# Nanobody mutations at an interface with ribosomal protein S24e

The target is S24e, a protein of the small (30S) ribosomal subunit of the archaeon Parvarchaeum. The site centers on a strand near its N-terminus and takes in neighboring strands and loops. The binder is a 116-residue nanobody (VHH). All structures and effects on binding described here come from computational prediction, and none has been measured.

Target sequence: MELKIESNKNDMYFDRDIIEFRIKLESGEMAKIEDVKKALEAQGVNGTILIYTIKSLYGKNEAKGIAHLYKDEKTAMKVLPKYILKKNGIENGKEETKKQ

Starting nanobody: QVQLVESGGGLVRTGGSLRLSCAASGSISSDLTFKWYRQAPGLQREWIATINSEGGAMYASSVEGRFTGSRENEETVYLYLNNLEPEDTAVYYCEVIDRGLRASYWGQGTQVTVSS

In silico complex, binder last:
């Protein structure tokens, strides 16, 4: 995949950066969260990266997404709902799973 | 109190280069992140680069490969603008984010004009 960063905004209220990105996928390739995080790191994004959304752009082998960049995991755990944390590989010790 | 001063703007021809600088004074924290933006006439402000406290940089795709950010020290960063095109004409702004104080400050902007 090829990732391009389109926006990087600081959100002082939640002590995070909001990163908007696009990815170009090869035929049959899926945008796995871990691969997207590695691609962001290769673009110079350092810190605790959580993928908030990834949305496929129908018919283009592309996706767009929003990532959050936190100082540490503790900060992210204070702000984000458990289902976002879980999909990013951050487990909790309590049952706070949100029904969908 | 923190004050930001951008400088280095000017008029250049297509293909030319400029070095912009952003200097923060009165900073209380060494954990400063600098961000560069630009705003062309009639357009919204566009993020173009971030230079973190460790000197690492990330770039918007519109300038990647042509612009290079670097950190001179804890309070000063540069943005090297290379291979400039008329579409790069804008006011360039620096923002400094002091994460210790949870505050950000903006400079007044520096004009970059690229002629054919």
């Amino acid at each position: 995949m090829e990732l391009k960063i389109e926006s990087n905004k600081n959100d002082m209220y939640f002590d995070r950066d909001i990163i908007e990105f696009r990815i170009k996928l090869e035929s049959g390739e899926m945008a796995k969260i871990e691969d997207v995080k590695k691609a962001l790191e290769a673009q110079g994004v350092n810190g605790t990266i959580l993928i908030y959304t990834i949305k496929s752009l129908y018919g283009k082998n592309e996706a767009k997404g929003i990532a959050h960049l936190y100082k540490d995991e503790k900060t992210a755990m204070k702000v984000l709902p458990k289902y976002i944390l879980k999909k990013n590989g951050i487990e909790n010790g309590k049952e706070e799973t949100k029904k969908q | 109190q923190v004050q930001l001063v951008e400088s280095g703007g000017g008029l250049v021809r297509t293909g030319g280069s400029l070095r912009l600088s952003c200097a923060a004074s009165g900073s209380i924290s060494s954990d400063l992140t600098f961000k560069w933006y630009r705003q062309a006439p009639g357009l919204q402000r566009e993020w173009i680069a971030t230079i973190n406290s460790e000197g690492g940089a990330m770039y918007a795709s519109s300038v990647e490969g042509r612009f290079t950010g670097s950190r001179e020290n804890e309070e000063t960063v540069y943005l090297y603008l290379n291979n400039l095109e008329p579409e790069d004409t804008a006011v360039y702004y620096c923002e400094v984010i002091d994460r210790g104080l949870r505050a950000s400050y903006w400079g007044q902007g520096t004009q970059v004009t690229v002629s054919s």

Numbering runs sequentially along each chain and follows no antibody scheme. In the starting model, nanobody framework residue W47 lies along target I5 to N8. Nanobody S61 rests against target K4 and forms a backbone-to-backbone hydrogen bond with target I5. Each mutation below is made in the nanobody, on the best design so far, which is initially the starting sequence.

## 1. Y59->P

As a variant of the starting design, Y59->P is a weaker predicted binder and is not kept. The CDR2 tyrosine only grazes target I5, yet the mutant cannot be placed reliably on the target. Proline restricts the backbone and lacks an amide hydrogen, so it may distort the segment leading to nanobody S61.

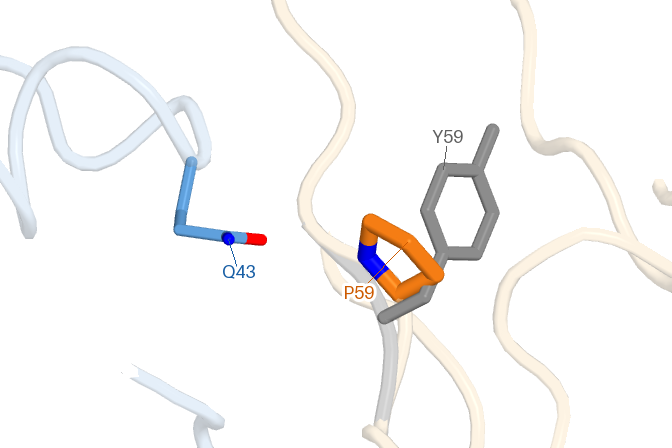
Y59->P near target Q43, with the old side chain in gray, the new one in orange and target residues in blue. The close-ups each come from a single predicted structure, whose polar contacts are dashed; the text goes by what most predictions agree on, which may be fewer bonds.

## 2. R102->Y

With R102->Y in place, predicted binding is weaker than for the starting design, and the mutation is dropped. The CDR3 arginine hydrogen bonds to the backbone of target Y13, whereas the mutant has no dependable binding pose. A rigid, neutral ring may be a poor substitute for arginine's flexible reach and charge.

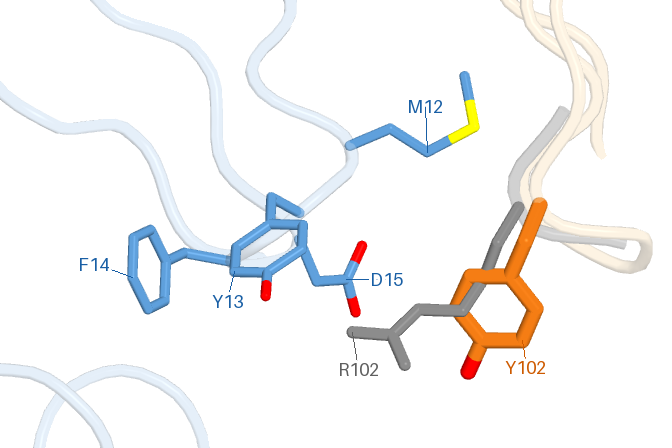
R102->Y with target M12, Y13, F14 and D15.

## 3. M58->T

For predicted binding, M58->T is strongly detrimental, so methionine stays. This CDR2 side chain nestles against target I5, N8 and V45, a largely hydrophobic patch. The mutant yields no trustworthy complex. Threonine is probably too short and too polar to cover that surface.

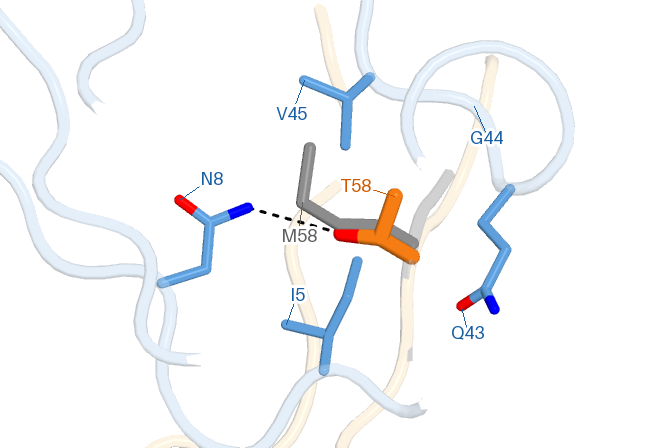
M58->T with target I5, N8, Q43, G44 and V45.

## 4. K35->L

The K35->L mutant is expected to bind far less tightly than the starting design and is discarded. The CDR1 lysine hydrogen bonds to target N8 and forms a salt bridge with target D17. Leucine can supply neither interaction, which likely explains why the mutant's position on the target becomes uncertain.

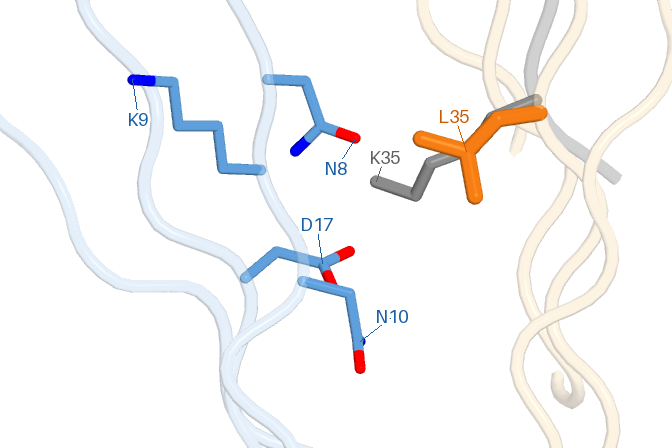
K35->L with target N8, K9, N10 and D17.

## 5. A103->V

A103->V gives a predicted binder about as effective as the starting design and is not adopted. Alanine and valine at this CDR3 position both just brush target M12, so the added bulk seems to find little to engage. A salt bridge appears elsewhere, between nanobody E64 and target K4, without changing the outcome.

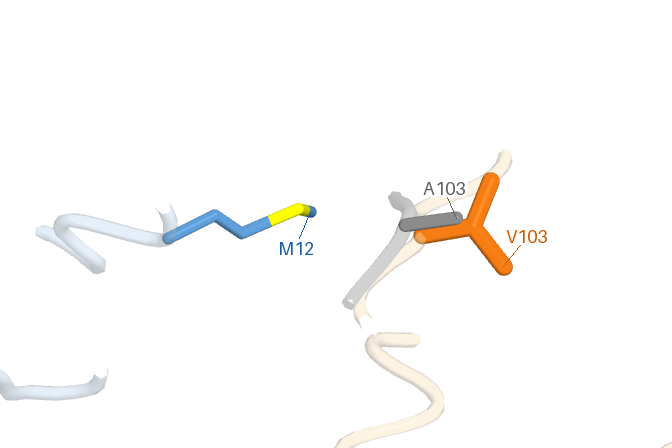
A103->V with target M12.

## 6. I97->L

With I97->L in place, modelled binding is weaker, and isoleucine is retained. In CDR3 it sits against target N10, while the leucine mutant lacks a reliable pose. The two side chains are isomers, so shape is the likely cause: branching next to the backbone may suit this contact or help support the loop.

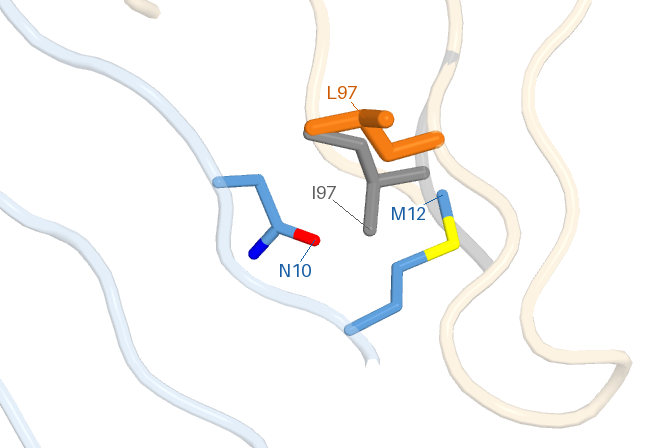
I97->L with target N10 and M12.

## 7. T50->N

T50->N is highly detrimental to computed binding and is rejected. The CDR2 threonine hydrogen bonds to target N8, which nanobody K35, W47 and M58 also contact. No convincing complex emerges for the mutant. Asparagine can form hydrogen bonds too, but its larger amide may not fit this crowded spot.

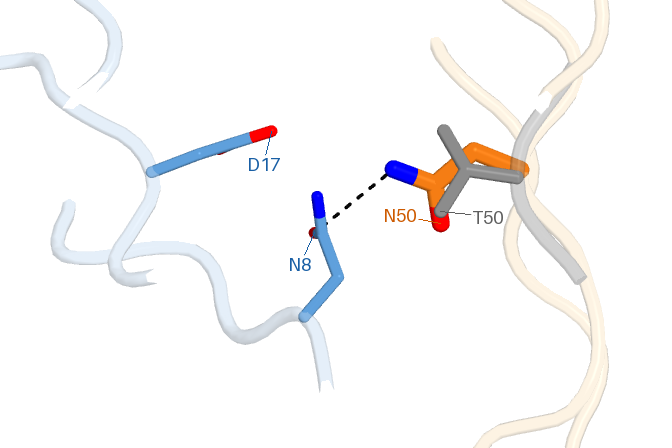
T50->N with target N8 and D17.

## 8. R102->L

Taken alone, R102->L is predicted to bind less tightly than the starting design, which remains the best design so far. Leucine's side chain cannot reproduce the hydrogen bond to the backbone of target Y13, and the mutant's placement is uncertain. Like tyrosine, it also removes a positive charge near target D15, which may contribute.

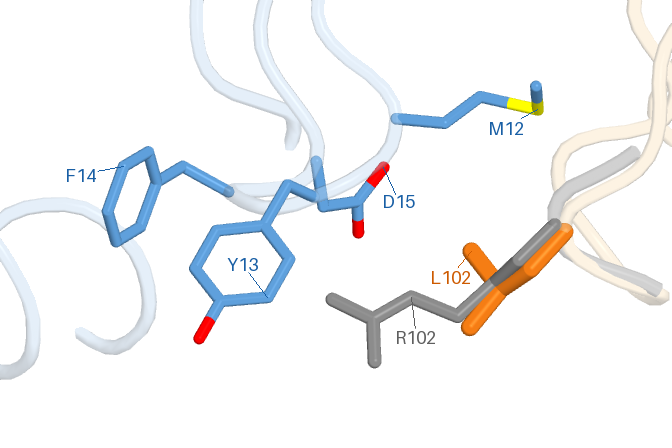
R102->L with target M12, Y13, F14 and D15.

## 9. M58->I

As a variant of the starting design, M58->I is a stronger predicted binder and becomes the best design so far. Methionine lies against target I5, N8 and V45, and isoleucine against target N8, G44 and V45. Nanobody K35 also gains close contact with target K9 and N10. Threonine shares isoleucine's branching but fared badly, suggesting that this patch needs enough hydrophobic bulk as well as a suitable shape.

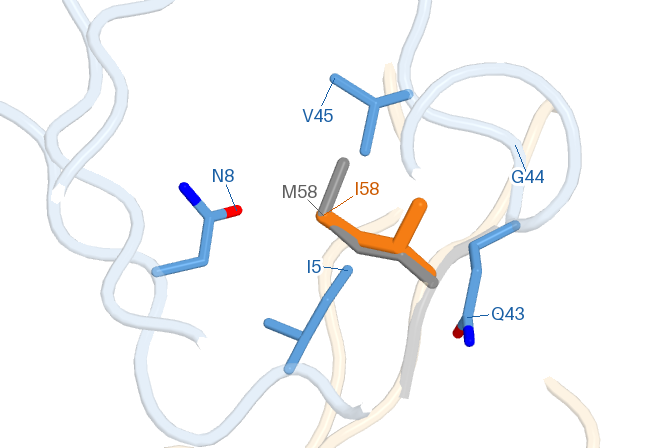
M58->I with target I5, N8, Q43, G44 and V45.

## 10. G56->N

With G56->N added, predicted binding is about the same as for the best design so far, and the mutation is not kept. The CDR2 glycine has no steady contact with the target. Asparagine reaches target G44 and N46 but only skims them, apparently too lightly to matter.

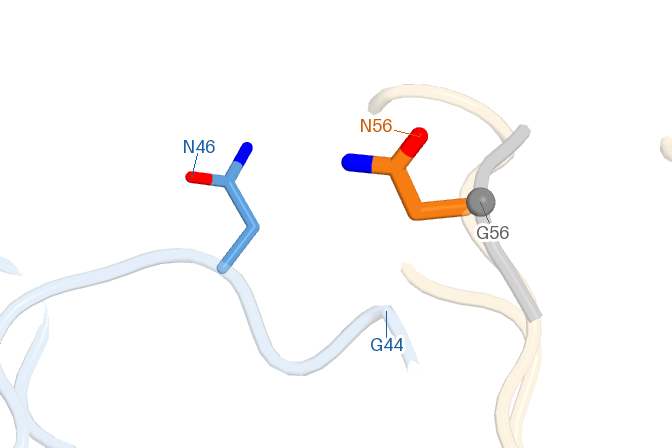
G56->N with target G44 and N46.

## 11. A103->R

For modelled binding, A103->R is neutral, so alanine stays. Arginine, like alanine and valine, makes only glancing contact with target M12. Tolerance of such different side chains suggests that the position lies at the margin of the interface.

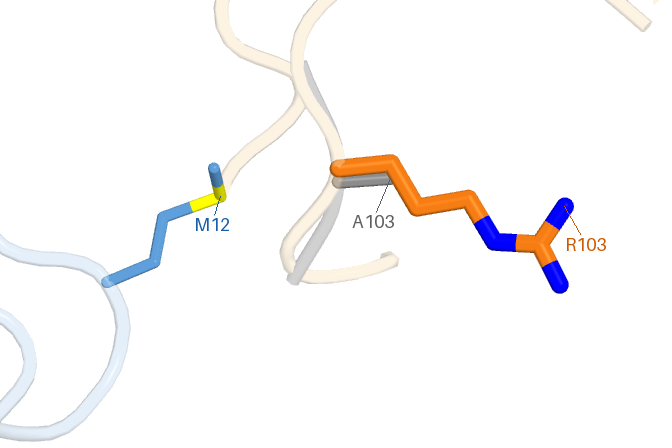
A103->R with target M12.

## 12. R102->L

In the design carrying I58, R102->L is again expected to bind less tightly and is dropped. Here arginine only grazes target M12 and Y13, and leucine grazes M12 alone. Nanobody K35 also loses its contact with target K9. The earlier hydrogen bond therefore cannot be the whole explanation, and arginine may also help through its charge or by positioning the nanobody.

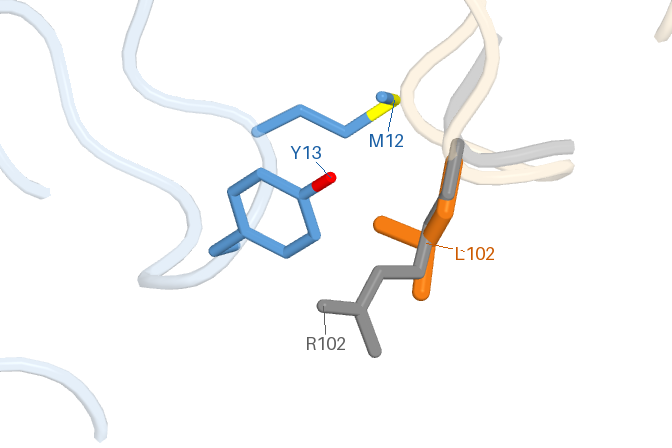
R102->L with target M12 and Y13.

## 13. D31->W

D31->W is a weaker predicted binder than the best design so far and is not retained. Both residues at this CDR1 position have only marginal contact with target K71. Nanobody R99 gains a hydrogen bond to target N10 and a salt bridge with target D17, so the contacts do not explain the decline. Removing a negative charge near the target lysine is one possible cause.

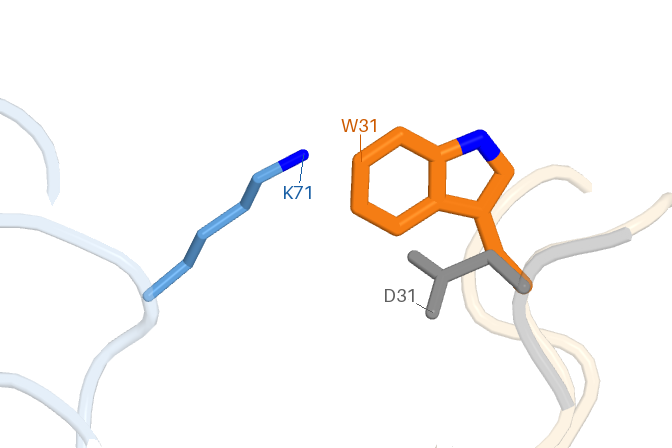
D31->W with target K71.

## 14. N52->Y

With N52->Y in place, predicted binding is stronger than for the best design so far, and the mutation is carried forward alongside I58. The CDR2 asparagine makes no lasting target contact. Tyrosine hydrogen bonds to target D17 and leans against target L69, a mixed surface well suited to a ring bearing a hydroxyl.

Elsewhere, nanobody E64 gains a salt bridge with target K4. Nanobody K35 loses a hydrogen bond to the backbone of target N8, and nanobody R99 loses its salt bridge with target D15. The new contacts appear to outweigh these losses.

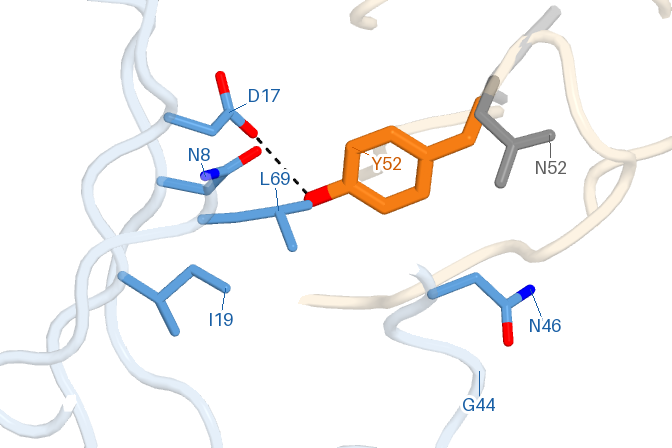
N52->Y with target N8, D17, I19, G44, N46 and L69.

## 15. G56->N

In the design carrying Y52 and I58, G56->N is beneficial for predicted binding and joins the best design so far. Glycine now brushes target G44 and N46, and asparagine forms a hydrogen bond to the backbone of G44. The same mutation was neutral in mutant 10, which differs only in lacking Y52. The tyrosine may therefore seat CDR2 where the amide can reach its partner.

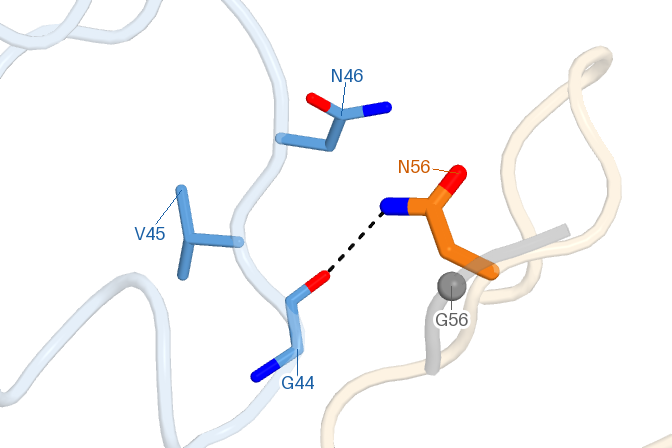
G56->N with target G44, V45 and N46.

## 16. Y59->H

The Y59->H mutant is expected to bind about as tightly as the best design so far and is not adopted. Histidine, like tyrosine, makes only slight contact with target I5. Nanobody K35 loses its contact with target N10 at no evident cost. This tolerance fits the idea that proline's earlier penalty arose from the backbone.

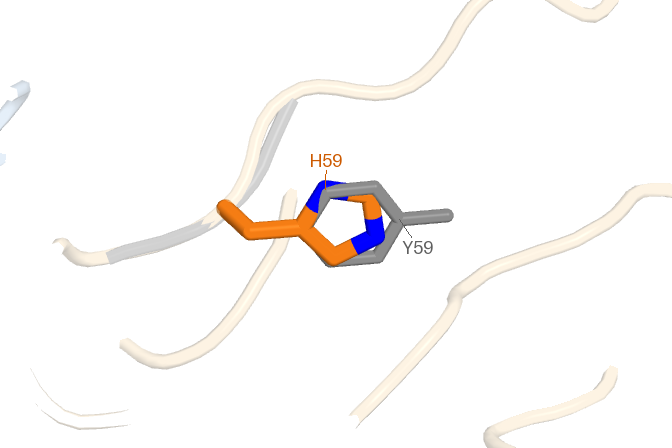
Y59->H, with no target residue close enough to be drawn.

## The best design

The best design overall is mutant 15, which combines N52->Y, G56->N and M58->I, all in CDR2. Its predicted binding is far better than that of the starting nanobody, and its interface is modelled with confidence.

Final nanobody: QVQLVESGGGLVRTGGSLRLSCAASGSISSDLTFKWYRQAPGLQREWIATIYSEGNAIYASSVEGRFTGSRENEETVYLYLNNLEPEDTAVYYCEVIDRGLRASYWGQGTQVTVSS

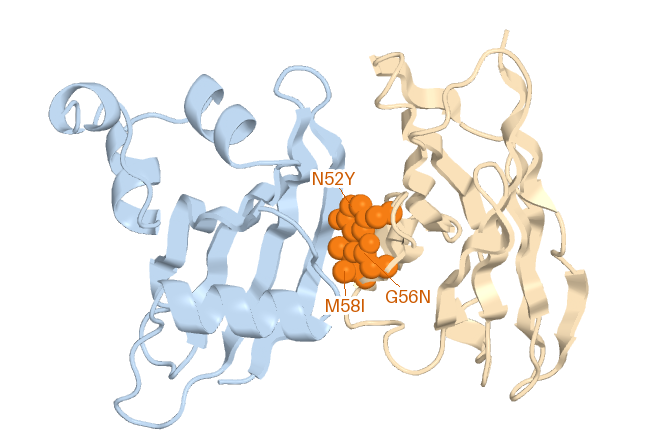
The whole final complex, with the target in pale blue, the nanobody in pale orange and the side chains that differ from the start as orange spheres.

## What the target wants from a binder

The predictions favor a close polar fit around target N8 and D17. In the final model, nanobody K35 and T50 both hydrogen bond to N8, while K35 also pairs with D17 and lies against target K9 and N10. A positive charge at 35 and a small hydroxyl side chain at 50 appear important. Nanobody W47 and S61, neither of which was varied, hold the target strand from K4 to N8.

In CDR2, the models prefer isoleucine at 58, against target I5, N8, G44 and V45, and tyrosine at 52, spanning target D17 and L69. With that tyrosine present, they favor asparagine at 56 for its hydrogen bond to the target G44 backbone. Further out, they favor keeping nanobody I97 against target N10, along with R102. The final model also has salt bridges from nanobody D31 to target K71 and from nanobody R99 to target D15.

The predictions argue against leucine at nanobody position 35, asparagine at 50 and threonine at 58 most strongly. They also disfavor tryptophan at 31, proline at 59, leucine at 97, and tyrosine or leucine at 102. Valine or arginine at 103 and histidine at 59 are tolerated but offer no predicted gain.